# Reading an antibody interface with a DUF6129 protein

The surface covered by this antibody Fv runs from a patch of β-strands, carrying small and nonpolar side chains, to an aspartate-rich stretch and nearby loops. It belongs to a DUF6129 domain-containing protein from Methylococcaceae. Every structure here is modeled, and every binding outcome is a prediction drawn from the modeled interface rather than a measurement.

Target sequence: MALTTEAIEQIRGQLETEATAAQHLAALRQAFPGLSMTRCDASDIDTETPVLETARFNLYLLDAADHCAHVTADPSRATGLILAEKAKGAVK

Starting Fv: VH: QVQLVQSGAEVKKPGSSVKVSCKASGGTFTTIYTHWVRQAPGQGLEWIGRIYPKDGTTNYNQKFKGRATITADKSTSTAYMELSSLRSEDTAVYYCARRGRGHVFLLAYWGQGTLVTVSS VL: QIQLTQSPSSLSASVGDRVTITCSASSSNMWMYWYQQKPGKAPKAWIYYTSHLQSGVPSRFSGSGSGTDYTLTISSLQPEDFATYYCQQADGSIYTFGGGTKVEIK

Computed backbone of the complex, before any changes:
């Protein structure tokens, strides 16, 4: 249900490996089967603060247990993940 | 308050093209995706695609790739959707929509819709 | 890639009835979004992140679900709830709507 700070660092290590956003999300679903999760473009969520950043991705934690769902920095409150893929600025 | 105002109804012949506009007011235009969704008479909602006006990034439903072209004019806060090679099954109400802040994937604001009729 | 199957396609119910609409998703453990549409009007955002009501939505509405199965429930149907309800998901940059459920008041 919730995540630990150790799990966040595990996720960082995985996100730094070579894989597509879809492959990363599939691995995260397998590792954390109780969490809701999705992927989007970084521009879909650029007004929020990520819990971690890598070269290709930002990760956001969602707390949807309250009446008002919000992005959280606290892994113990996370009910889900949002994996955002950064723009390909080097293409062209 | 955020408002999306669309161009008026159009009647088109098969094989022609249509370009529908969506003018945004009351909010940020350039850093929010504008989406296009259509609804044929008596049918459900069908997502066509979207544009991020700041950099022109687009994404399309594969069904419409090659026929739909979505563009934006930042100076007028207006998005456009052009559909080419029109057929009778393209008769539909075309909506623009955009997300609200802080809610990934929720289309919070909708235009009034533009009826496009394709008939001979 | 996402496939959403709504059921039923239509239903009739009396004022005061409990109404449940379902949406089955091809992908597991994603958030579900719901829209209400009245005839001749644009859709309105209704429920987001599976269970959170958009501002102004009456508390008789609720959303729930996990895995592949999601529901919208009206605890006590009112005449103003006559509408078609659509579920929606998005994966990456691609959006999909369900086929819709038309709710008619007897």
């Amino acid at each position: 249900m919730a995540l630990t700070t150790e799990a966040i660092e595990q996720i960082r290590g995985q996100l730094e490996t070579e894989a597509t956003a879809a492959q990363h999300l599939a691995a995260l679903r397998q590792a954390f089967p109780g969490l809701s999760m999705t992927r989007c473009d970084a521009s879909d969520i650029d007004t929020e603060t990520p819990v971690l950043e890598t070269a290709r991705f930002n990760l956001y934690l969602l707390d949807a247990a309250d009446h008002c769902a919000h992005v959280t920095a606290d892994p113990s409150r996370a009910t889900g993940l949002i994996l955002a893929e950064k723009a390909k600025g080097a293409v062209k | 308050q955020v408002q999306l105002v669309q161009s008026g109804a159009e009647v088109k012949k098969p094989g022609s093209s249509v370009k529908v506009s969506c003018k945004a007011s009351g909010g940020t235009f350039t850093t929010i995706y504008t989406h296009w969704v259509r609804q044929a008479p008596g049918q459900g909602l069908e997502w066509i695609g979207r544009i991020y006006p700041k950099d022109g990034t687009t994404n399309y439903n594969q069904k419409f790739k090659g026929r739909a072209t979505i563009t934006a004019d930042k100076s007028t806060s207006t998005a456009y959707m052009e559909l080419s090679s029109l057929r009778s099954e393209d008769t539909a109400v075309y909506y623009c929509a955009r997300r609200g802040r802080g809610h990934v994937f929720l289309l919070a604001y909708w235009g009034q819709g533009t009826l496009v009729t394709v008939s001979s | 890639q996402i496939q959403l199957t709504q059921s039923p396609s239509s239903l009739s119910a009396s004022v005061g009835d409990r109404v449940t609409i379902t949406c089955s998703a091809s992908s597991s453990n994603m958030w579900m979004y719901w829209y209400q549409q009245k005839p001749g009007k644009a859709p309105k955002a209704w429920i987001y992140y599976t269970s959170h009501l958009q501002s102004g939505v009456p508390s008789r509405f609720s959303g729930s679900g996990s895995g592949t199965d999601y529901t919208l429930t009206i605890s006590s149907l009112q005449p103003e709830d006559f509408a078609t309800y659509y579920c929606q998901q998005a994966d990456g940059s691609i959006y999909t709507f369900g086929g819709g459920t038309k709710v008619e008041i007897k």

Binder residues carry H: for the heavy chain or L: for the light chain, and target residues have no prefix. Numbering is sequential along each chain. Each candidate is made from, and compared with, the incumbent, meaning the best design so far.

## The light-chain loops beside the strands

L:Ser93, in CDR-L3, only grazes Asp41. What does the extra methyl group of L:Ser93→Thr do?

Predicted affinity is about the same, and the starting design remains the incumbent. Threonine makes no lasting contact with the target, so the methyl probably has little to act on.

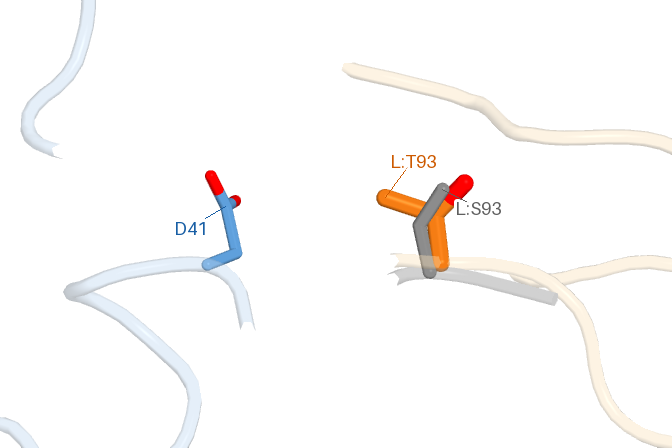
L:Ser93→Thr beside Asp41, with the old side chain gray, the new one orange and the target blue. Only one of the repeated predictions is pictured each time, with dashes for its possible hydrogen bonds; a bond that most other predictions lack is treated as absent in the text.

In CDR-L1, L:Met30 brushes Arg29, Met37 and Thr38. How does L:Met30→Gln, polar but similar in length, compare?

Predicted affinity increases, and this candidate becomes the incumbent. Glutamine hydrogen-bonds to Thr38, while a few contacts shift elsewhere. An amide likely suits the threonine hydroxyl better than a loosely placed thioether does.

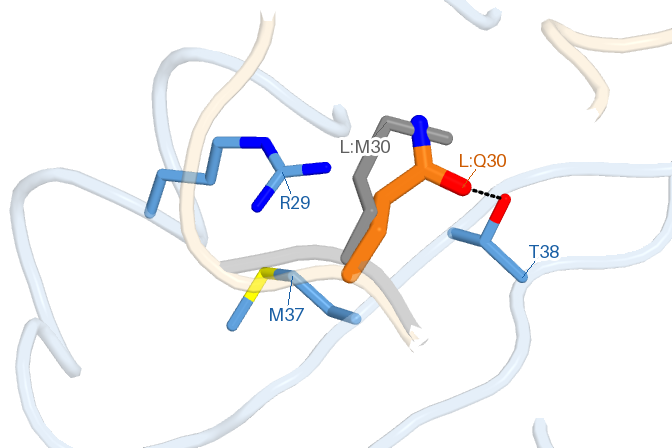
L:Met30→Gln with Arg29, Met37 and Thr38.

## The acidic stretch and its surroundings

H:Arg50, in CDR-H2, forms a salt bridge with Asp44. What follows from H:Arg50→Lys, which keeps the charge?

Predicted affinity decreases sharply, so arginine stays. Lysine still pairs with Asp44, although H:Tyr33 stops packing against Asp41 and L:His52 loses its bond to the Ala69 backbone. These changes hardly explain so large a drop; perhaps arginine's broad guanidinium group organizes its neighbors in a way lysine cannot.

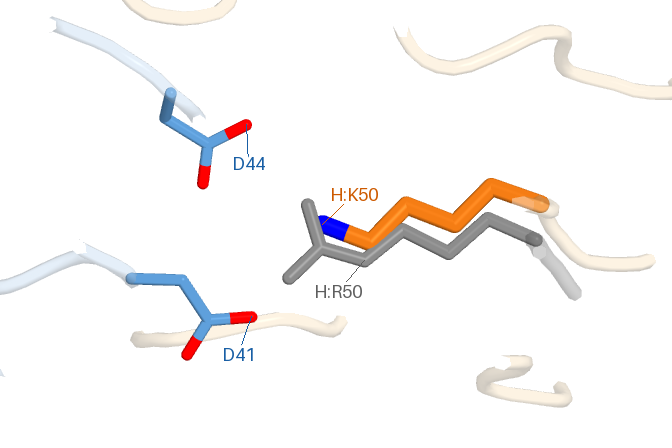
H:Arg50→Lys with Asp41 and Asp44.

H:Tyr33 in CDR-H1 rests against Asp41 and hydrogen-bonds to it, while L:Tyr49 in CDR-L2 lies on Leu62 and Ala69. What happens with H:Tyr33→Thr and L:Tyr49→Arg together?

The pair brings a large decrease in predicted affinity and is dropped. Threonine only skims Ser43 and Asp44, and CDR-L1 loses backbone bonds to Arg29 and Met37. Arginine still lies on Leu62 and Ala69, where its charge may be poorly accommodated, but neither edit can be blamed alone.

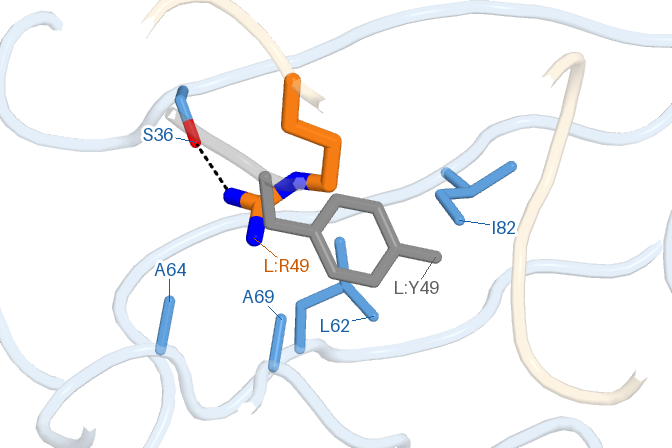
L:Tyr49→Arg with Ser36, Leu62, Ala64, Ala69 and Ile82.

H:Gly102, in CDR-H3, makes faint contact with Thr47 and Glu48. Does adding a side chain through H:Gly102→Asn matter?

Predicted affinity hardly moves, and the incumbent stands. Asparagine merely grazes Glu48, which suggests a position at the rim of the interface.

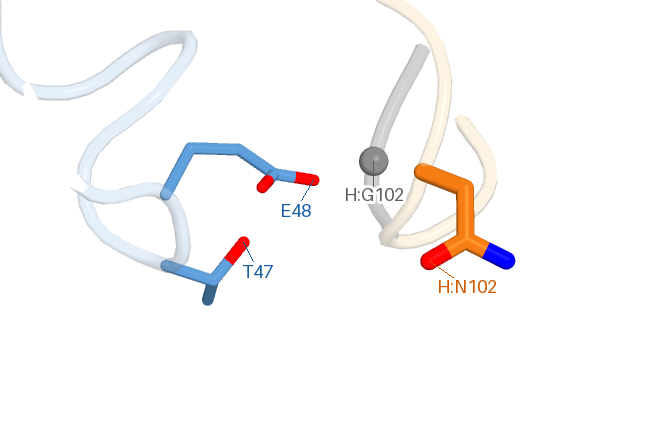
H:Gly102→Asn near Thr47 and Glu48.

H:Tyr33 still engages Asp41, and H:Phe105 in CDR-H3 covers Thr38 and Cys40. What comes of removing both rings with H:Tyr33→Ser and H:Phe105→Gln?

Predicted affinity increases, and both edits carry forward. Serine hydrogen-bonds to Asp44. Glutamine sits against Thr38, bonding to it and to the Arg39 backbone. Nearby, H:Arg50 gains a bond to Ser43 and H:Tyr52 to Asp46. These also appear in the candidate with H:Thr33, so a small residue there may let CDR-H2 settle closer, though the credit cannot be divided.

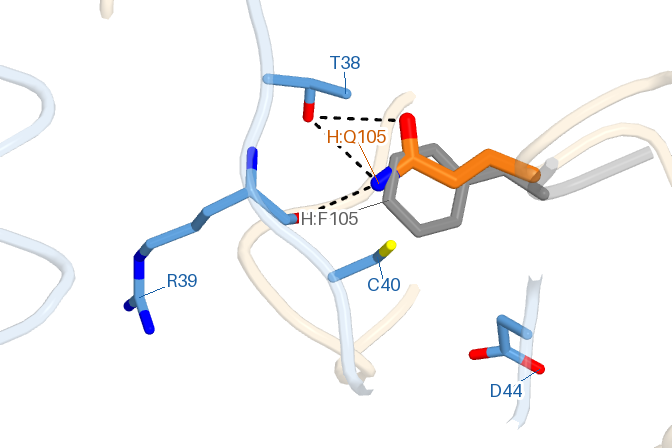
H:Phe105→Gln with Thr38, Arg39, Cys40 and Asp44.

## The strand face and the adjoining aspartates

L:Trp31, in CDR-L1, spreads across Ser36, Met37, Thr38, Leu62, Gly80 and Ile82. How does another hydrophobic residue fare in L:Trp31→Ile?

Predicted affinity decreases, and tryptophan is retained. Isoleucine reaches only Thr38. Spanning these strands seems to take the breadth of the indole ring as well as its nonpolar character.

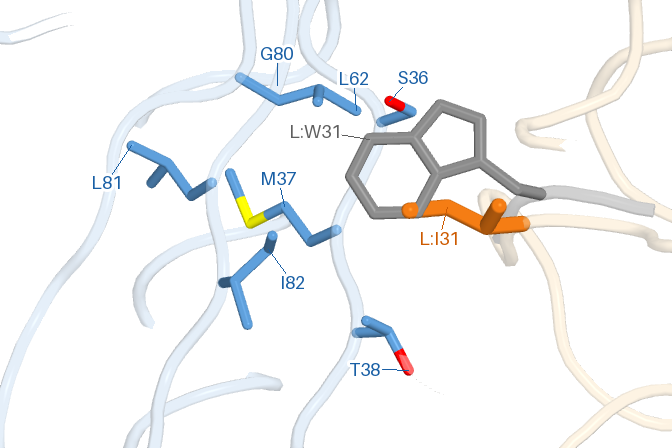
L:Trp31→Ile over the patch that includes Ser36, Thr38, Leu62 and Ile82.

H:Ser33 bonds to Asp44, and H:Gln105 to Thr38 and the Arg39 backbone. Where do H:Ser33→Arg and H:Gln105→Tyr lead?

They lead to a steep decrease in predicted affinity, and neither is kept. Arginine forms salt bridges with Asp41 and Asp44 and bonds to Ser43, while tyrosine keeps the Thr38 packing and the Arg39 bond. However, the bonds from H:Arg50 to Ser43 and H:Tyr52 to Asp46 disappear. A bulky cation may crowd its neighbors, however attractive its own contacts look.

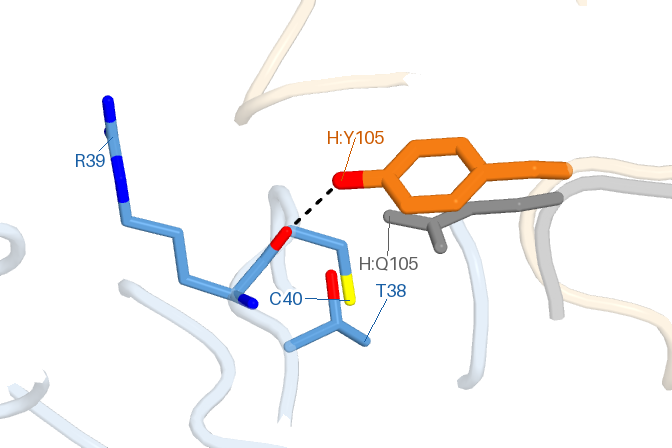
H:Gln105→Tyr with Thr38, Arg39 and Cys40.

H:Arg99 in CDR-H3 holds Asp44 through packing, a salt bridge and a bond to its backbone. The main chain of L:Asn29 in CDR-L1 bonds to Arg29 and Met37. What do H:Arg99→Lys and L:Asn29→Ser change?

Predicted affinity stays roughly level, leaving the incumbent in place. Lysine gives up only the salt bridge, and serine keeps the Met37 bond while resting against Arg29. A new salt bridge between H:Lys54 and Asp46 may offset the losses.

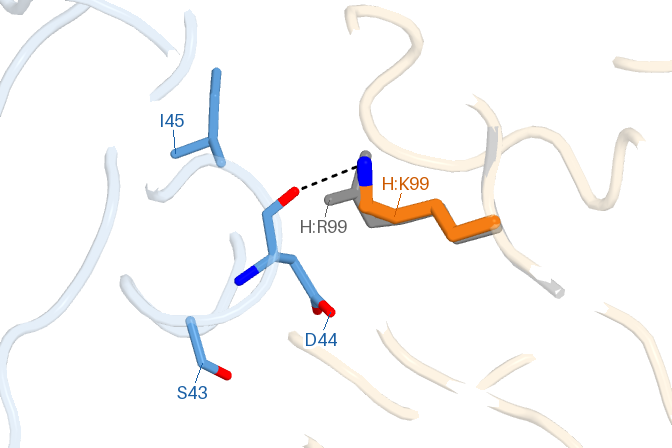
H:Arg99→Lys with Ser43, Asp44 and Ile45.

H:Thr57, in CDR-H2, has no stable partner on the target, while H:Gln105 bonds to Thr38 and Arg39. What is the effect of H:Thr57→Gln combined with the reversal H:Gln105→Phe?

An increase in predicted affinity makes this candidate the incumbent. H:Gln57 hydrogen-bonds to Asp41, which also gains a bond from H:Asn59 and packing from L:Ser93. Phenylalanine again covers Thr38 and Cys40. The longer reach at H:57 plausibly extends a polar network around Asp41, but the restored ring may contribute too.

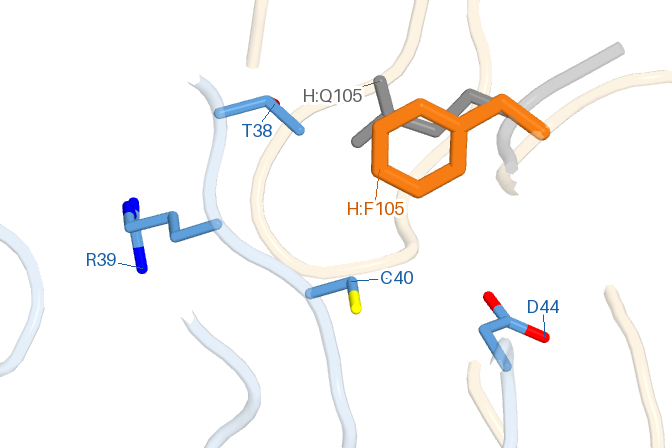
H:Gln105→Phe with Thr38, Arg39, Cys40 and Asp44.

With H:Phe105 back on Thr38 and Cys40, what does the hydroxyl of H:Phe105→Tyr do?

There is no clear change in predicted affinity, so phenylalanine stays. Tyrosine keeps the packing and adds a bond to the Arg39 backbone. That bond may only repay the cost of taking the hydroxyl out of water.

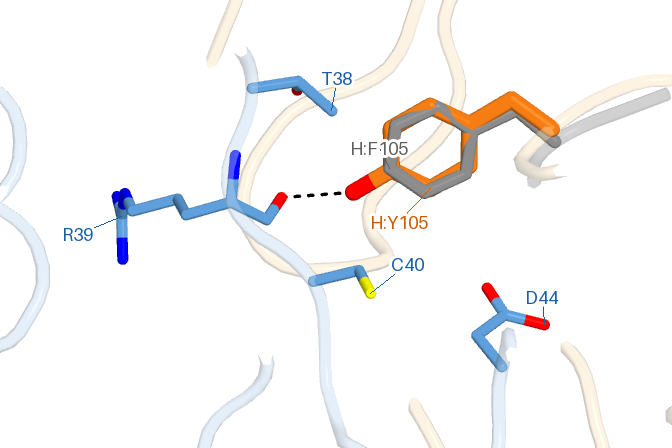
H:Phe105→Tyr with Thr38, Arg39, Cys40 and Asp44.

## CDR-H3 and CDR-L3 near Asp41 and Asp44

H:His103, in CDR-H3, lightly touches Asp44, Ile45 and Ala69. L:Ser93 now sits against Asp41, bonding to its backbone and to Asp44. How do H:His103→Leu and L:Ser93→Tyr fare?

Predicted affinity decreases, and the candidate is set aside. Leucine remains peripheral. Tyrosine leans on Asp41 without serine's hydrogen bonds, and H:Asn59 lets go of Asp41. Leaving carboxylates with fewer partners is a likely cost.

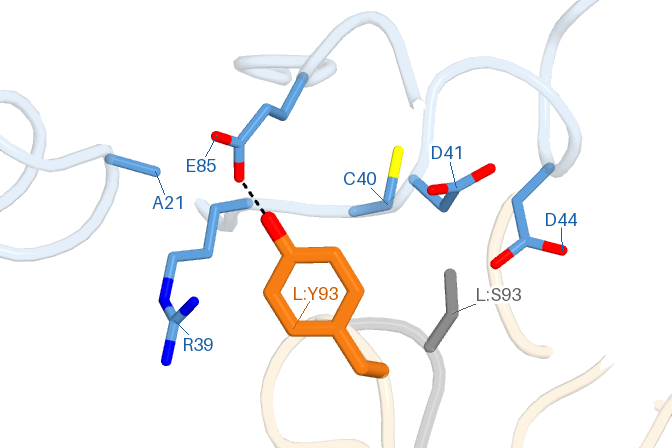
L:Ser93→Tyr with nearby residues including Arg39, Cys40, Asp41 and Asp44.

Starting again from that loosely placed histidine and hydrogen-bonded serine, what about H:His103→Phe with L:Ser93→Trp?

Again predicted affinity decreases, and the incumbent holds. Both rings make only glancing contact, and Asp41 loses its salt bridge with H:Arg50 and its bond from H:Asn59. This pair and the previous one suggest that aromatic bulk at L:93 disturbs the polar network, although neither separates that from the loss of H:His103.

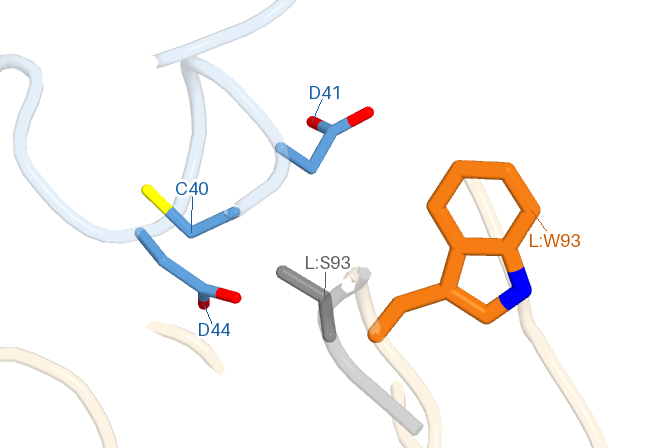
L:Ser93→Trp with Cys40, Asp41 and Asp44.

## Across the light-chain footprint

L:Trp31 covers Ser36, Thr38, Leu62, Gly80 and Ile82. In CDR-L2, L:His52 bonds to the backbones of Ala64 and Asp66 and nestles against Ala64, Cys68 and Ala69. What results from L:Trp31→Leu and L:His52→Ala?

Predicted affinity decreases greatly, and both edits are discarded. Leucine retains only Leu62, and alanine just brushes His67 and Ala69. The smaller side chains probably leave both the strands and the adjacent loop poorly covered.

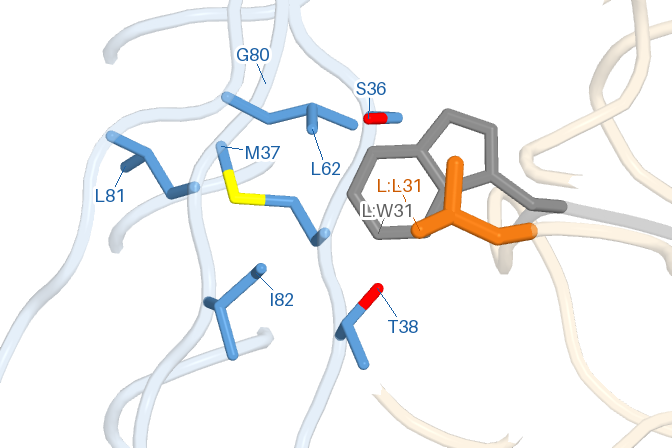
L:Trp31→Leu over the patch that includes Thr38, Leu62, Gly80 and Ile82.

H:Gly102 skims Ile45, Thr47, Glu48 and Val71, while L:Trp31 spans the strands. How does the design respond to H:Gly102→Ser and L:Trp31→Arg?

A large decrease in predicted affinity rules this candidate out. Serine scarcely reaches Glu48, and arginine only grazes Thr38. Since asparagine at H:102 is tolerated in an earlier incumbent, the likelier cause is the exchange of a broad ring for a flexible, charged chain.

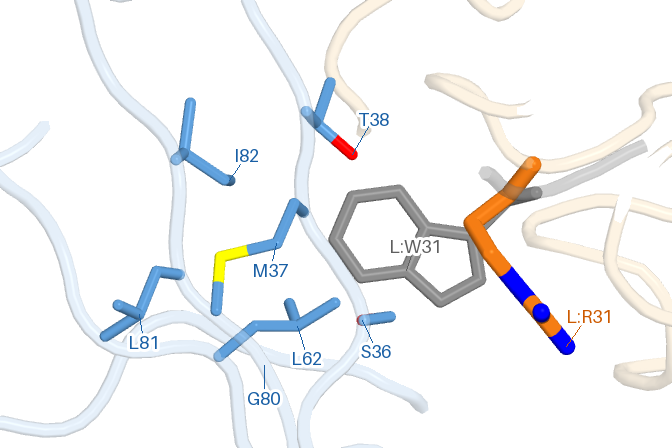
L:Trp31→Arg over the patch that includes Ser36, Thr38, Leu62 and Ile82.

In CDR-L3, L:Gly92 shares a backbone hydrogen bond with Arg39, and L:Ser93 bonds to Asp41 and Asp44. What do L:Gly92→Val and L:Ser93→Lys bring?

Predicted affinity is essentially unchanged, and the edits are not adopted. Valine lies against Arg39, Cys40 and Asp41, and lysine forms a salt bridge with Asp41. The old hydrogen bonds vanish, along with links from H:Ser33 to Asp44 and from H:Arg50 and H:Gln57 to Asp41. Gains and losses appear to cancel.

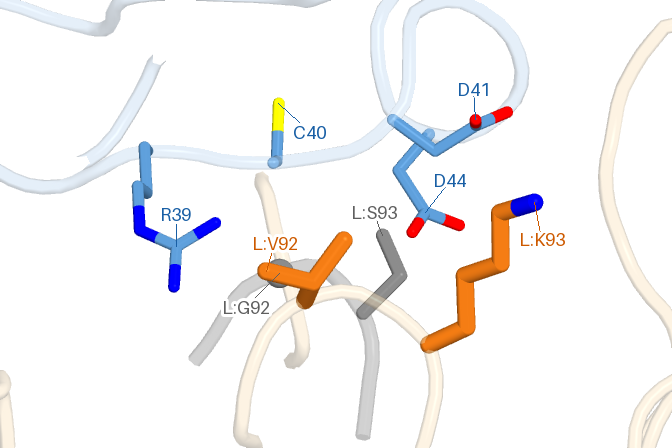
L:Gly92→Val and L:Ser93→Lys with Arg39, Cys40, Asp41 and Asp44.

With L:Trp31 on the strands and L:His52 bonded to the Ala64 and Asp66 backbones, how do the β-branched replacements L:Trp31→Ile and L:His52→Thr perform?

Predicted affinity decreases steeply, so the incumbent remains. Isoleucine again contacts only Thr38, and threonine rests on His67 and Ala69 without the backbone bonds. The drop exceeds that for L:Trp31→Ile alone, hinting that histidine matters too, although the incumbents differ.

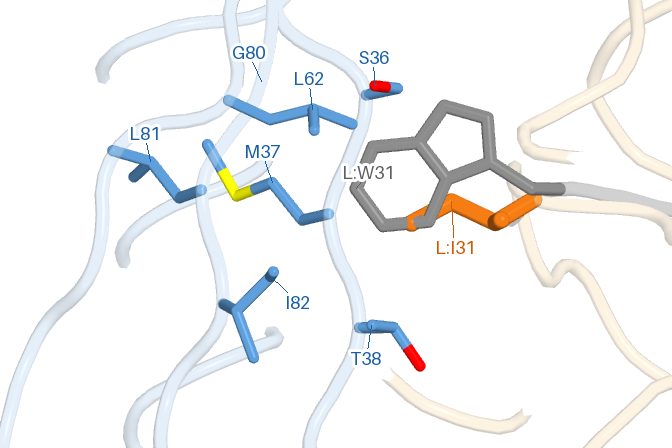
L:Trp31→Ile with strand residues including Ser36, Thr38, Leu62 and Ile82.

H:Asn59 in CDR-H2 hydrogen-bonds to Asp41, and L:Tyr95 in CDR-L3 to Asp44. What happens with H:Asn59→Leu and L:Tyr95→Lys?

The decrease in predicted affinity is large, and neither edit is kept. Leucine, which has no polar side-chain group, only brushes Asp41. Lysine forms a salt bridge with Asp44, but H:Ser33 and H:Arg50 lose their links to that residue, and H:Gln57 loses its bond to Asp41. The new ion pair seems a poor exchange for the existing network.

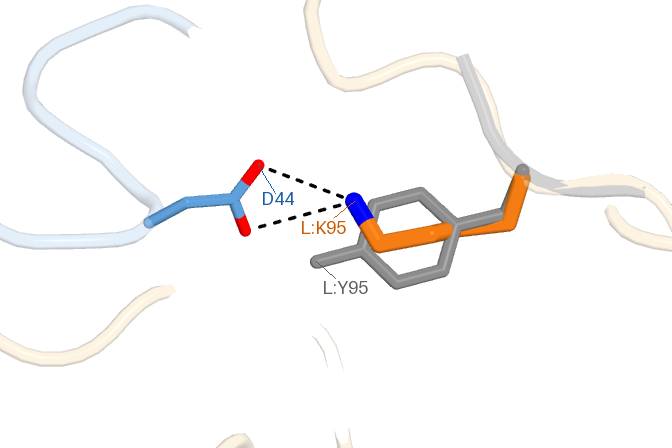
L:Tyr95→Lys beside Asp44.

## The whole interface

The best design overall is the incumbent carrying L:Met30→Gln, H:Tyr33→Ser and H:Thr57→Gln, with H:Phe105 restored. Its predicted affinity is far higher than that of the start, and its interface is modeled with confidence.

Final Fv: VH: QVQLVQSGAEVKKPGSSVKVSCKASGGTFTTISTHWVRQAPGQGLEWIGRIYPKDGQTNYNQKFKGRATITADKSTSTAYMELSSLRSEDTAVYYCARRGRGHVFLLAYWGQGTLVTVSS VL: QIQLTQSPSSLSASVGDRVTITCSASSSNQWMYWYQQKPGKAPKAWIYYTSHLQSGVPSRFSGSGSGTDYTLTISSLQPEDFATYYCQQADGSIYTFGGGTKVEIK

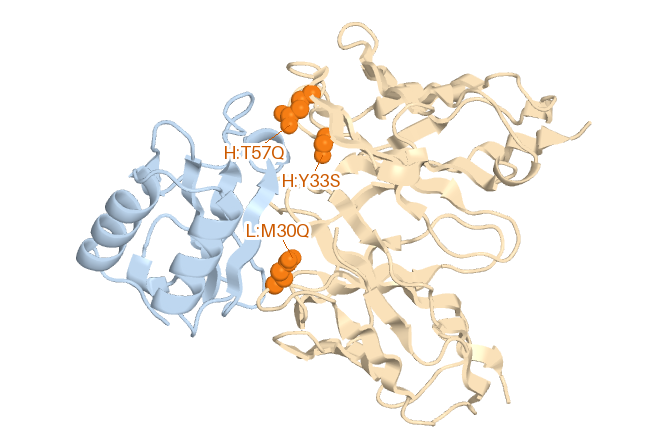
The final complex, with the target pale blue, the binder pale orange and the side chains that differ from the start as orange spheres.

On the strand face, the predictions favor broad aromatic cover, above all tryptophan at L:31, with glutamine at L:30 to bond to Thr38. Phenylalanine and tyrosine serve about equally at H:105. L:Tyr49 over Leu62 and L:His52 along the Ala64 to Ala69 loop also look worth keeping, though that evidence comes only from paired edits.

Around Asp41 and Asp44, the predictions favor arginine at H:50 among neutral hydrogen-bond donors: a small serine at H:33, amides at H:57 and H:59, and hydroxyls at L:93 and L:95. They tolerate some change at H:99, H:102, L:29, L:92 and L:93. They argue against smaller or charged residues at L:31, lysine at H:50 and, less certainly, large rings at L:93. Added positive charge near the aspartates calls for caution too, since each candidate that adds it loses neighboring bonds and none gains predicted affinity.